Student: Which surface does this minibinder cover on its target, the probable nicotinate-nucleotide adenylyltransferase from Helicobacter? Here are the sequences.

Target: MQKRVGIFGGSFDPPHNGHLAIIQSAIKQLALDTLFIVPSFLNPFKNAFYFTPNTRLAWLEQITKNIDSKKCALSVLDFEVRQNAPTPTFKTLKHILNSYDFGTNARYFLLLGADNVESLPKWAEFSWLEKNVEFVIIPRNNYTIPKNYATLEFKEIAISATELRKMLELREYATLKKWIPQEILESVIKEANCKKEKH

Starting binder: NSEEEKERKKVFEDLKDLGRLYVEDEEKFKKTRKAYIKSLRESGNENAESIDIYLDMVVEEVKEYAGEGPEEAFKKAVPSLVDVMRSDV

Here is the predicted structure of the unmutated complex.
């Protein structure tokens, strides 16, 4: 039985309804048996708020518990957080291949945003990645996807973590309800206020 | 966001230059690194600590491949930096 395994990396700083939509679309469209959600240790270039890795892991655990994924196993993977360092993508994938037995004919789908397609051939161990995963591109506004890449059929929800962090700074909480999953909304507001107090 | 992309590209080039300096002259690297991060802090750059962590990653990548020679070690570290400094959804 050929297993279909998805990998969705990101900062999730904070997680938002756009991420949920991607997860749900990927499970359905790729017929995934397993989806790994892999928060990064660090995201230095999205200013305003930097939520701790353990907080982001906990939020993703809460969100994924409520996703009706039917037969797909959702797994929040703490590998990159446990590295205590930025982690190149191929190391995460090798960890997955070494830690889980999905069979020799398993298919691996690496989800990445369209804004990363231009740099993708320059990533660490790109030749190994190209041999071991199928790239699945998440559409992003204003980014053209070359026709040789598979794409997720997905209308981008106009949500950015940068805008959400701005709304938190400006205390625009009513607007945040549209974008941040209800399960974590109070916690996100609380953690954002704690970050300001340490200022 | 075009301002965020400009900063990322600038920092990427700075980290690449520092990674090369590590390979060429480790003592000069230590001094230059300290001054670079201090300058970021003093300018109010909220990313100074995170940038210093990315630099640790560059040094560790260079060390991991040091047995293959300094030029090869540096060549291996740059693609890792490209990967980890990518934007995400």
């Amino acid at each position: 039985m050929q297993k279909r395994v998805g990998i969705f990396g990101g900062s999730f700083d904070p997680p938002h309804n756009g991420h949920l939509a991607i997860i749900q679309s990927a499970i359905k469209q790729l017929a995934l048996d397993t989806l790994f959600i892999v928060p990064s240790f660090l995201n230095p270039f999205k200013n305003a708020f930097y939520f701790t890795p353990n907080t982001r892991l906990a939020w993703l655990e809460q969100i994924t518990k409520n996703i009706d994924s039917k037969k797909c196993a959702l797994s929040v993977l703490d590998f990159e957080v446990r590295q205590n360092a930025p982690t190149p993508t191929f190391k995460t994938l090798k960890h997955i291949l070494n830690s889980y037995d999905f069979g020799t004919n398993a298919r691996y789908f690496l989800l990445l945003g369209a804004d990363n397609v231009e740099s993708l051939p320059k990533w660490a161990e790109f030749s190994w990645l190209e041999k071991n995963v199928e790239f699945v591109i998440i559409p992003r506004n204003n980014y053209t996807i070359p026709k040789n890449y598979a794409t997720l059929e997905f209308k981008e929800i106009a949500i950015s973590a940068t805008e959400l962090r701005k709304m938190l700074e400006l205390r625009e909480y009513a607007t945040l309800k549209k974008w941040i999953p209800q399960e974590i909304l109070e916690s996100v507001i609380k953690e954002a206020n704690c970050k300001k107090e340490k200022h | 966001n075009s301002e965020e992309e400009k900063e990322r590209k600038k920092v990427f080039e700075d980290l690449k230059d520092l990674g090369r300096l590590y390979v060429e002259d480790e003592e000069k690297f230590k001094k230059t690194r300290k001054a670079y991060i201090k300058s970021l802090r003093e300018s109010g750059n909220e990313n100074a600590e995170s940038i210093d962590i990315y630099l640790d990653m560059v040094v560790e990548e260079v060390k991991e491949y040091a047995g293959e020679g300094p030029e090869e070690a540096f060549k291996k570290a740059v693609p890792s930096l490209v990967d980890v400094m990518r934007s995400d959804v």

Tutor: Its helices lie across target loops, including L42 to F45 and P86 to P88, while its tail reaches toward target S11, H19 and N116. All structures here are predictions, and every verdict on binding is computed from them, not measured.

Student: The first mutant is M57->F, in binder helix 3, where methionine only grazes target P86. What happens?

Tutor: Predicted affinity rises, and this becomes the working design. F57 packs against target P86 and P88, probably because a flat aromatic ring sits well on proline rings.

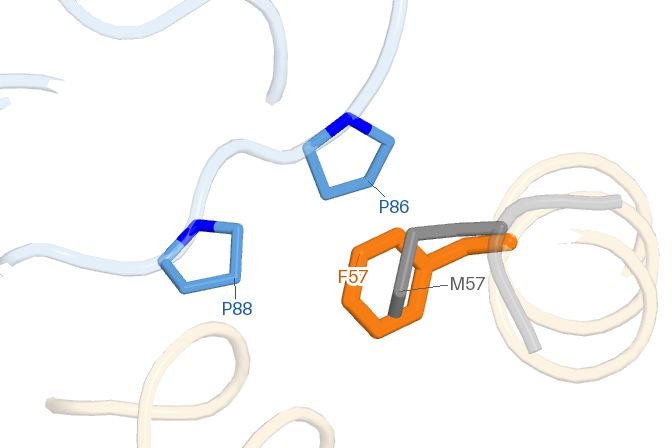
M57->F beside target P86 and P88, with the old side chain gray, the new one orange and target residues blue. These views use one predicted model apiece and draw its polar contacts as dashes; a bond that most other predictions lack is treated as absent in the text.

Student: What about R8->D in helix 1? The arginine rests against target F45.

Tutor: It scores far below the working design. D8 still touches F45, while a salt bridge between binder E64 and target K91 disappears. The local contacts don't explain so large a drop.

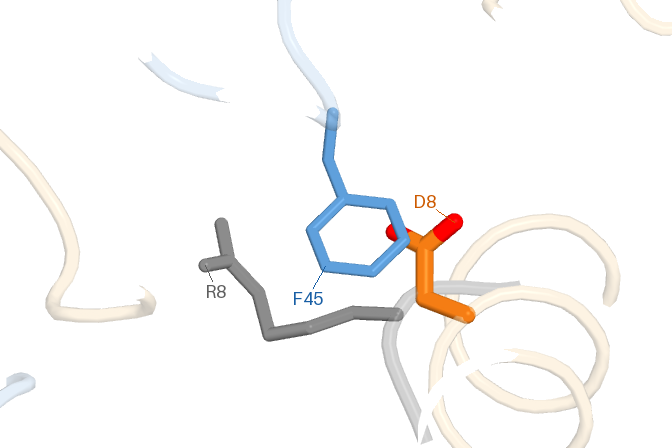
R8->D beside target F45.

Student: And L15->A with Y54->S? Binder L15 has no steady target contact, while Y54 lies on target L42, P44 and P86.

Tutor: The pair is predicted to be neutral and is not kept. S54 retains P44 and hydrogen-bonds to the target F45 backbone, A15 touches F45, and binder R8 gains hydrogen bonds to that loop. These may offset the lost ring.

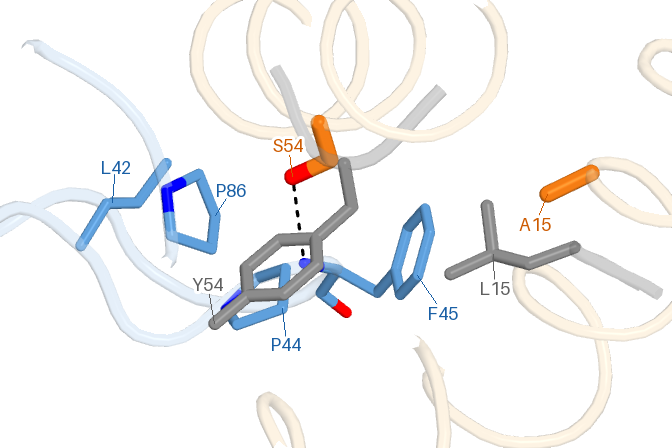
Y54->S and L15->A with target L42, P44, F45 and P86.

Student: Suppose Y54->A alone replaces that tyrosine on the same three target residues?

Tutor: Predicted affinity falls. Alanine reaches only target P44. It probably gives up the ring's packing without the compensation seen in the serine double mutant.

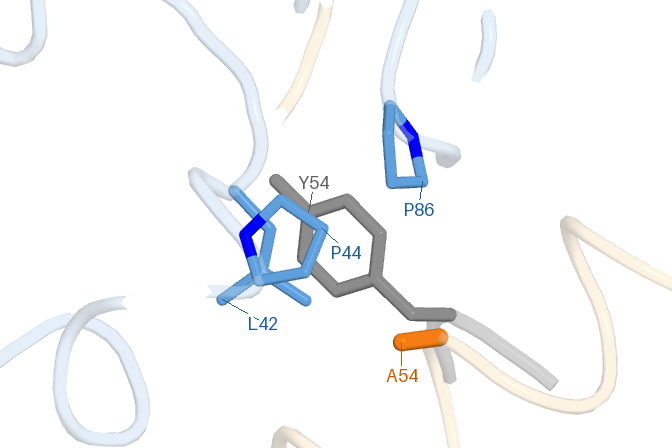
Y54->A with target L42, P44 and P86.

Student: Next come F57->Y and S87->K. F57 covers the two target prolines, and S87, in the tail, hydrogen-bonds to target D115 and, through its backbone, N116.

Tutor: Together they are computed to be strongly unfavorable. Y57 hydrogen-bonds to the target N84 backbone and packs on A85 and P86, but leaves P88. K87 keeps the N116 bond, touches D115 and bonds to target Y143. Binder R86 loses its bond to target T89, and the K91 bridge from E64 goes. Those losses may matter, but neither substitution can be singled out.

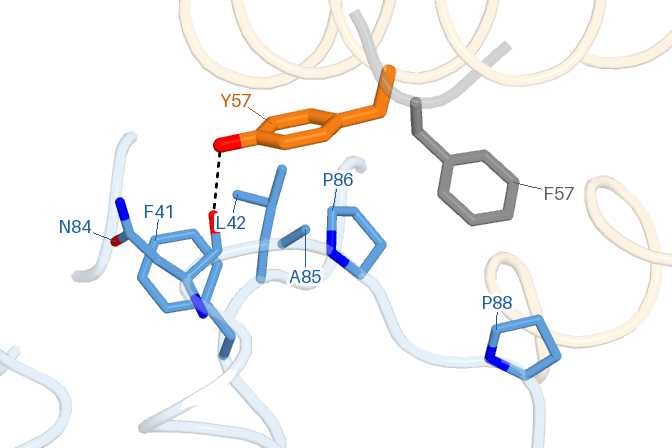
F57->Y with target N84, A85, P86 and P88.

Student: How does R86->N fare? This tail arginine hydrogen-bonds to target T89 and leans on W123.

Tutor: It ranks much lower. Asparagine makes only a backbone bond to target N116, and binder S87 loses both its hydrogen bonds. Arginine's reach seems to hold the tail in place.

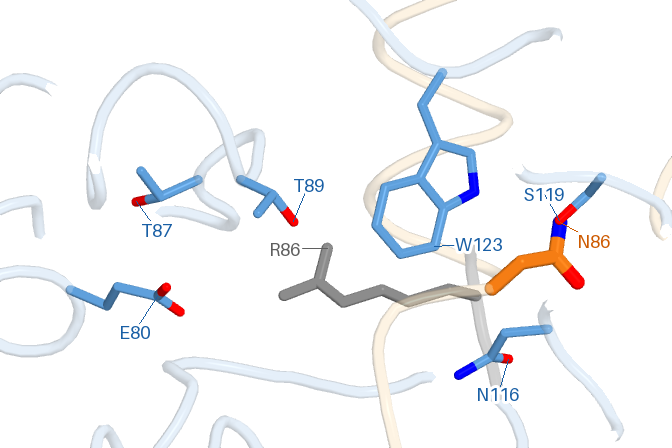
R86->N with target T89, N116 and W123.

Student: What of S50->Y in helix 3, where serine currently touches target A48?

Tutor: It ranks about level, so serine stays. The tyrosine merely brushes target L42, suggesting that its bulk finds little to pack against.

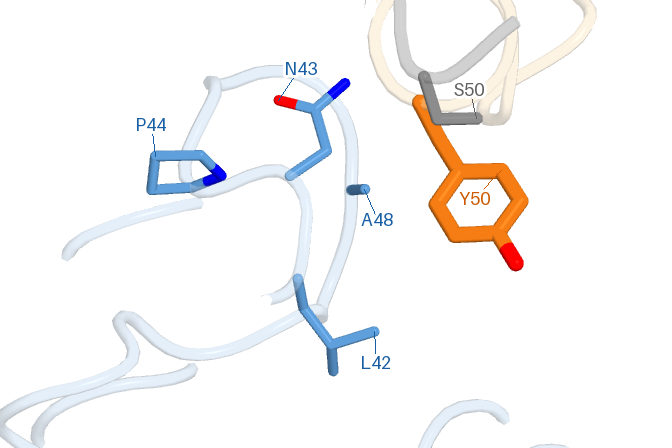
S50->Y near target L42 and A48.

Student: Now D83->Y with R86->K. In helix 4, D83 packs against target P88, T89 and W123, and hydrogen-bonds to both the side chain and backbone of T89. R86 also contacts T89 and W123.

Tutor: Predicted affinity falls steeply, and the complex cannot be modelled with confidence. Disrupting the bonds to target T89 is a plausible cause, though the blame can't be divided.

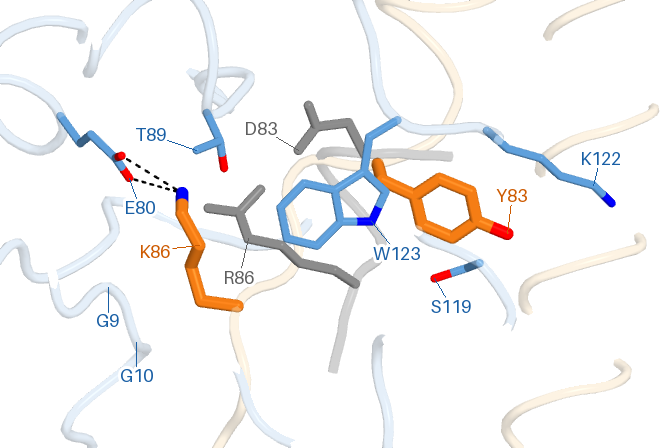
D83->Y and R86->K with target T89 and W123.

Student: And V84->Q next door? The valine sits against target P86, T87 and P88.

Tutor: That is predicted to be severely deleterious, with no reliable binding arrangement. A longer, polar side chain probably fits poorly on this proline-rich patch.

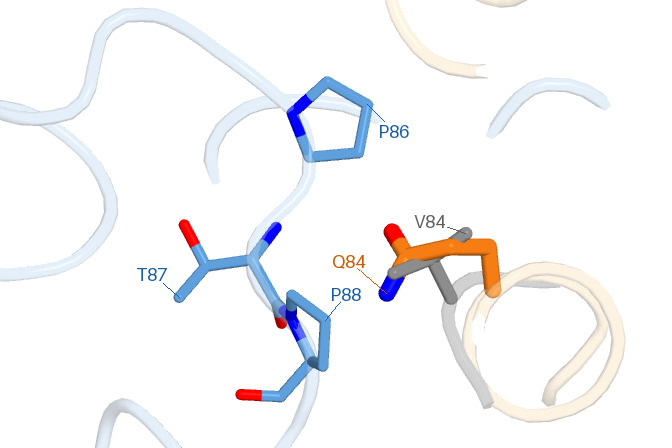
V84->Q with target P86, T87 and P88.

Student: What does V82->A do, given that the valine packs against target K122?

Tutor: Predicted affinity hardly moves, and valine is retained. Alanine just skims target K122 and W123, so this packing seems to contribute little.

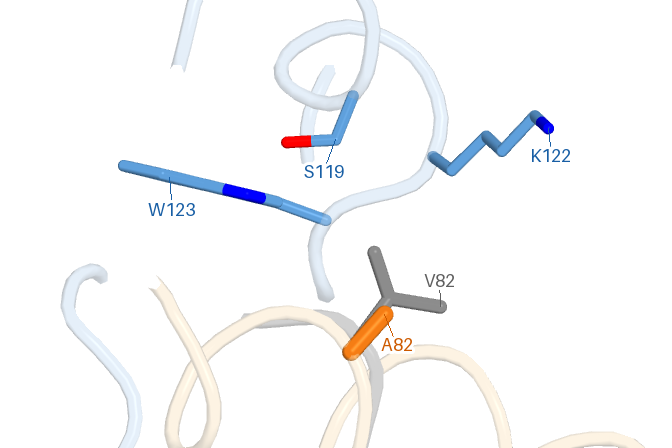
V82->A near target K122 and W123.

Student: Then Y54->P with D83->E? Y54 covers target L42, P44 and P86, and D83 holds target T89.

Tutor: The mutant scores far below the working design and yields no trustworthy placement. Proline could distort helix 3, and glutamate's extra carbon could misplace the carboxylate. Either might be responsible.

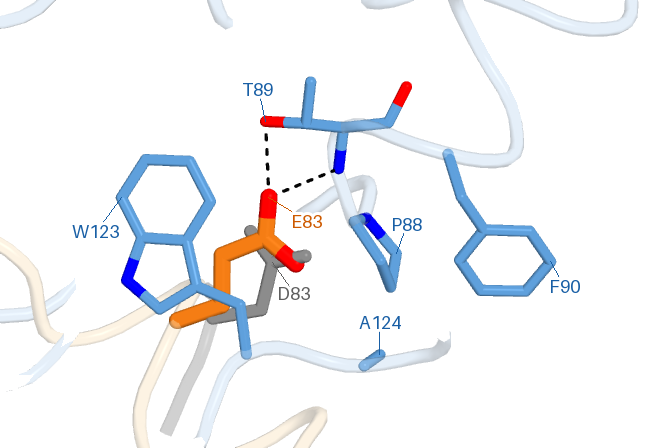
D83->E with target P88, T89 and W123.

Student: How about D83->W with V89->S? Besides D83's bonds to target T89, this involves the terminal valine, which touches target F8, I22, I138 and R140 and makes a backbone bond to H19.

Tutor: It is computed to be very unfavorable, and where the binder sits is again uncertain. Tryptophan lacks the carboxylate and serine gives up nonpolar surface, so both could hurt.

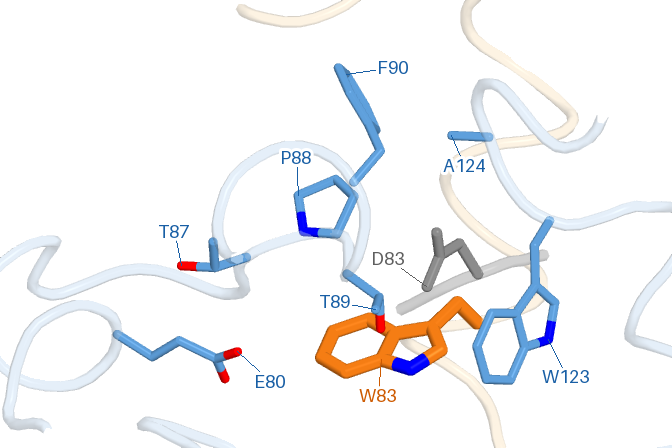
D83->W with target P88, T89 and W123.

Student: Next are E4->R in helix 1 and Y65->H in helix 3. E4 grazes target F45 and K46, and Y65 grazes target F90.

Tutor: This pair ranks higher and becomes the working design. R4 hydrogen-bonds to target T162, H65 has no steady contact, and binder R86 gains a salt bridge to target E80. The new polar contacts may help, but neither substitution is tested alone.

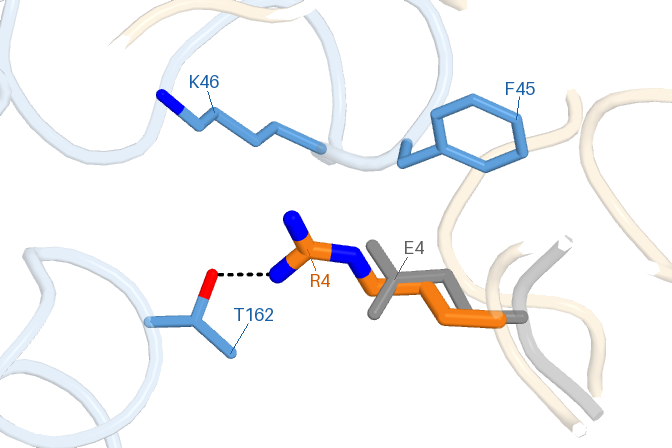
E4->R with target F45, K46 and T162.

Student: What about P79->A with S87->H? In helix 4, P79 touches target A124 and shares a backbone hydrogen bond with it. S87 now has only its backbone bond to target N116.

Tutor: The combination is predicted to be beneficial, and both are carried forward. A79 keeps the A124 contacts, while H87 keeps the backbone bond and adds packing on target D115 and N116. That may outweigh losing the E80 bridge and some tail packing, though the credit can't be assigned.

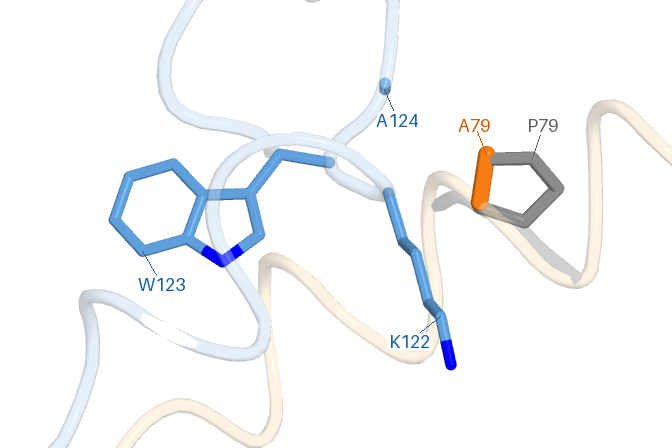
P79->A with target K122, W123 and A124.

Student: And A79->S with V89->I? A79 has those A124 contacts, and V89 now touches target F8 and bonds to H19.

Tutor: The result is computed to be neutral, so neither is kept. S79 holds the A124 backbone bond and adds a bond to the target K122 backbone. I89 keeps H19 and trades F8 for target I22 and I138. These look like roughly even exchanges.

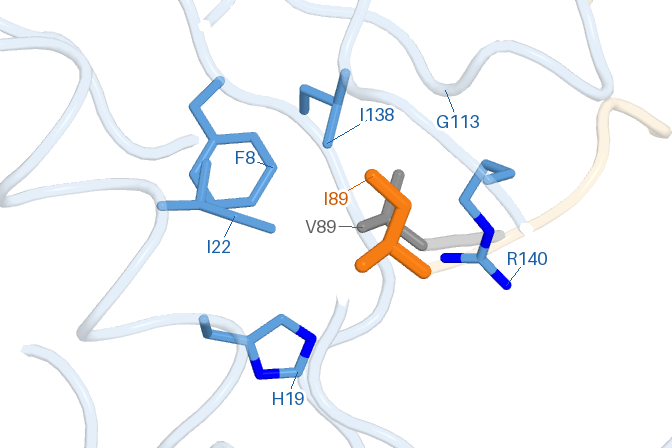
V89->I with target F8, H19, I22 and I138.

Student: What follows from H87->P, with histidine lying against target D115 and N116?

Tutor: It scores about the same, and histidine stays. Proline still touches D115 and keeps the backbone bond to N116, which may matter more than the side chain.

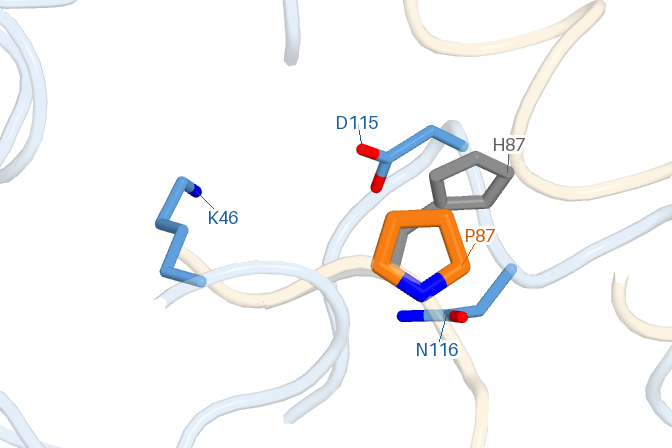
H87->P with target D115 and N116.

Student: And F57->I, where the ring spans target P86 and P88?

Tutor: Predicted affinity falls, so phenylalanine remains. Isoleucine reaches only P86. Like methionine and tyrosine, it misses P88, which suggests that covering both prolines matters.

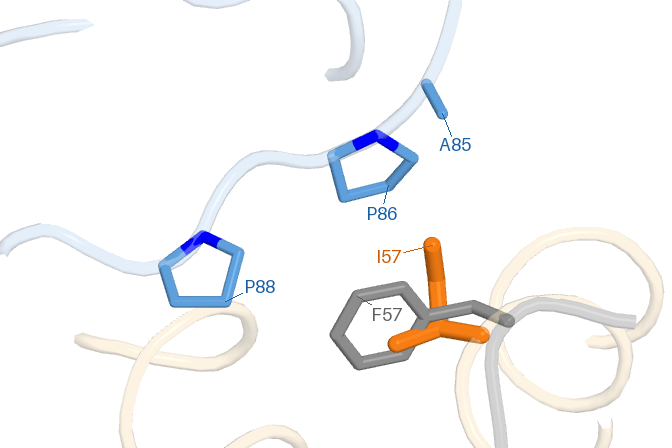
F57->I with target A85, P86 and P88.

Student: What about H87->Y with V89->L? H87 rests on target D115 and N116, and V89 contacts target F8 and H19.

Tutor: Predicted affinity is essentially unchanged, and the pair is not adopted. Y87 repeats histidine's contacts, and L89 adds target G113 and R140. Both backbone bonds survive, which may explain the tolerance.

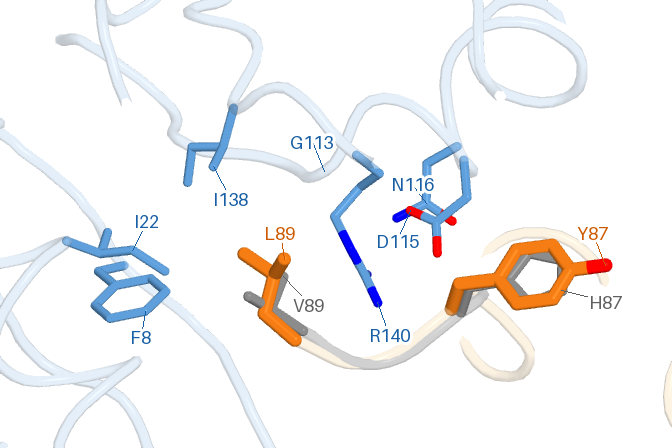
V89->L and H87->Y with target F8, G113, D115, N116 and R140.

Student: Which design ranks highest overall?

Tutor: The one carrying E4->R, M57->F, Y65->H, P79->A and S87->H. It scores far above the start, with a confidently predicted interface.

Final binder: NSEREKERKKVFEDLKDLGRLYVEDEEKFKKTRKAYIKSLRESGNENAESIDIYLDFVVEEVKEHAGEGPEEAFKKAVASLVDVMRHDV

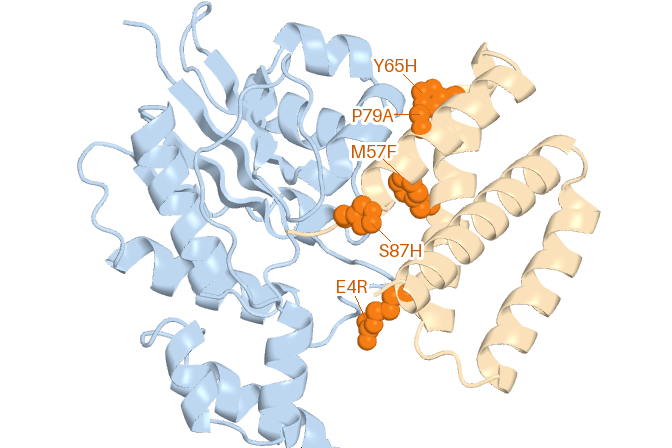
The final complex, with the target pale blue, the binder pale orange and side chains that differ from the start as orange spheres.

Student: So what does this target want from a binder?

Tutor: The predictions favor nonpolar cover for its prolines: phenylalanine at binder 57 across target P86 and P88, compact valine at 84, and tyrosine over alanine at 54. They favor binder D83 and R86 hydrogen-bonding to target T89, and arginine over aspartate at 8. Binder R4 with H65, and A79 with H87, are favored as pairs.

Binder positions 50 and 82 look permissive. Position 87 accepts histidine, proline or tyrosine, and 89 accepts branched nonpolar residues, with the backbone bonds to target N116 and H19 intact. The predictions argue against glutamine at 84, asparagine at 86 and isoleucine at 57. Replacing D83 also looks risky: every such mutant ranks far lower, although each carries a second substitution.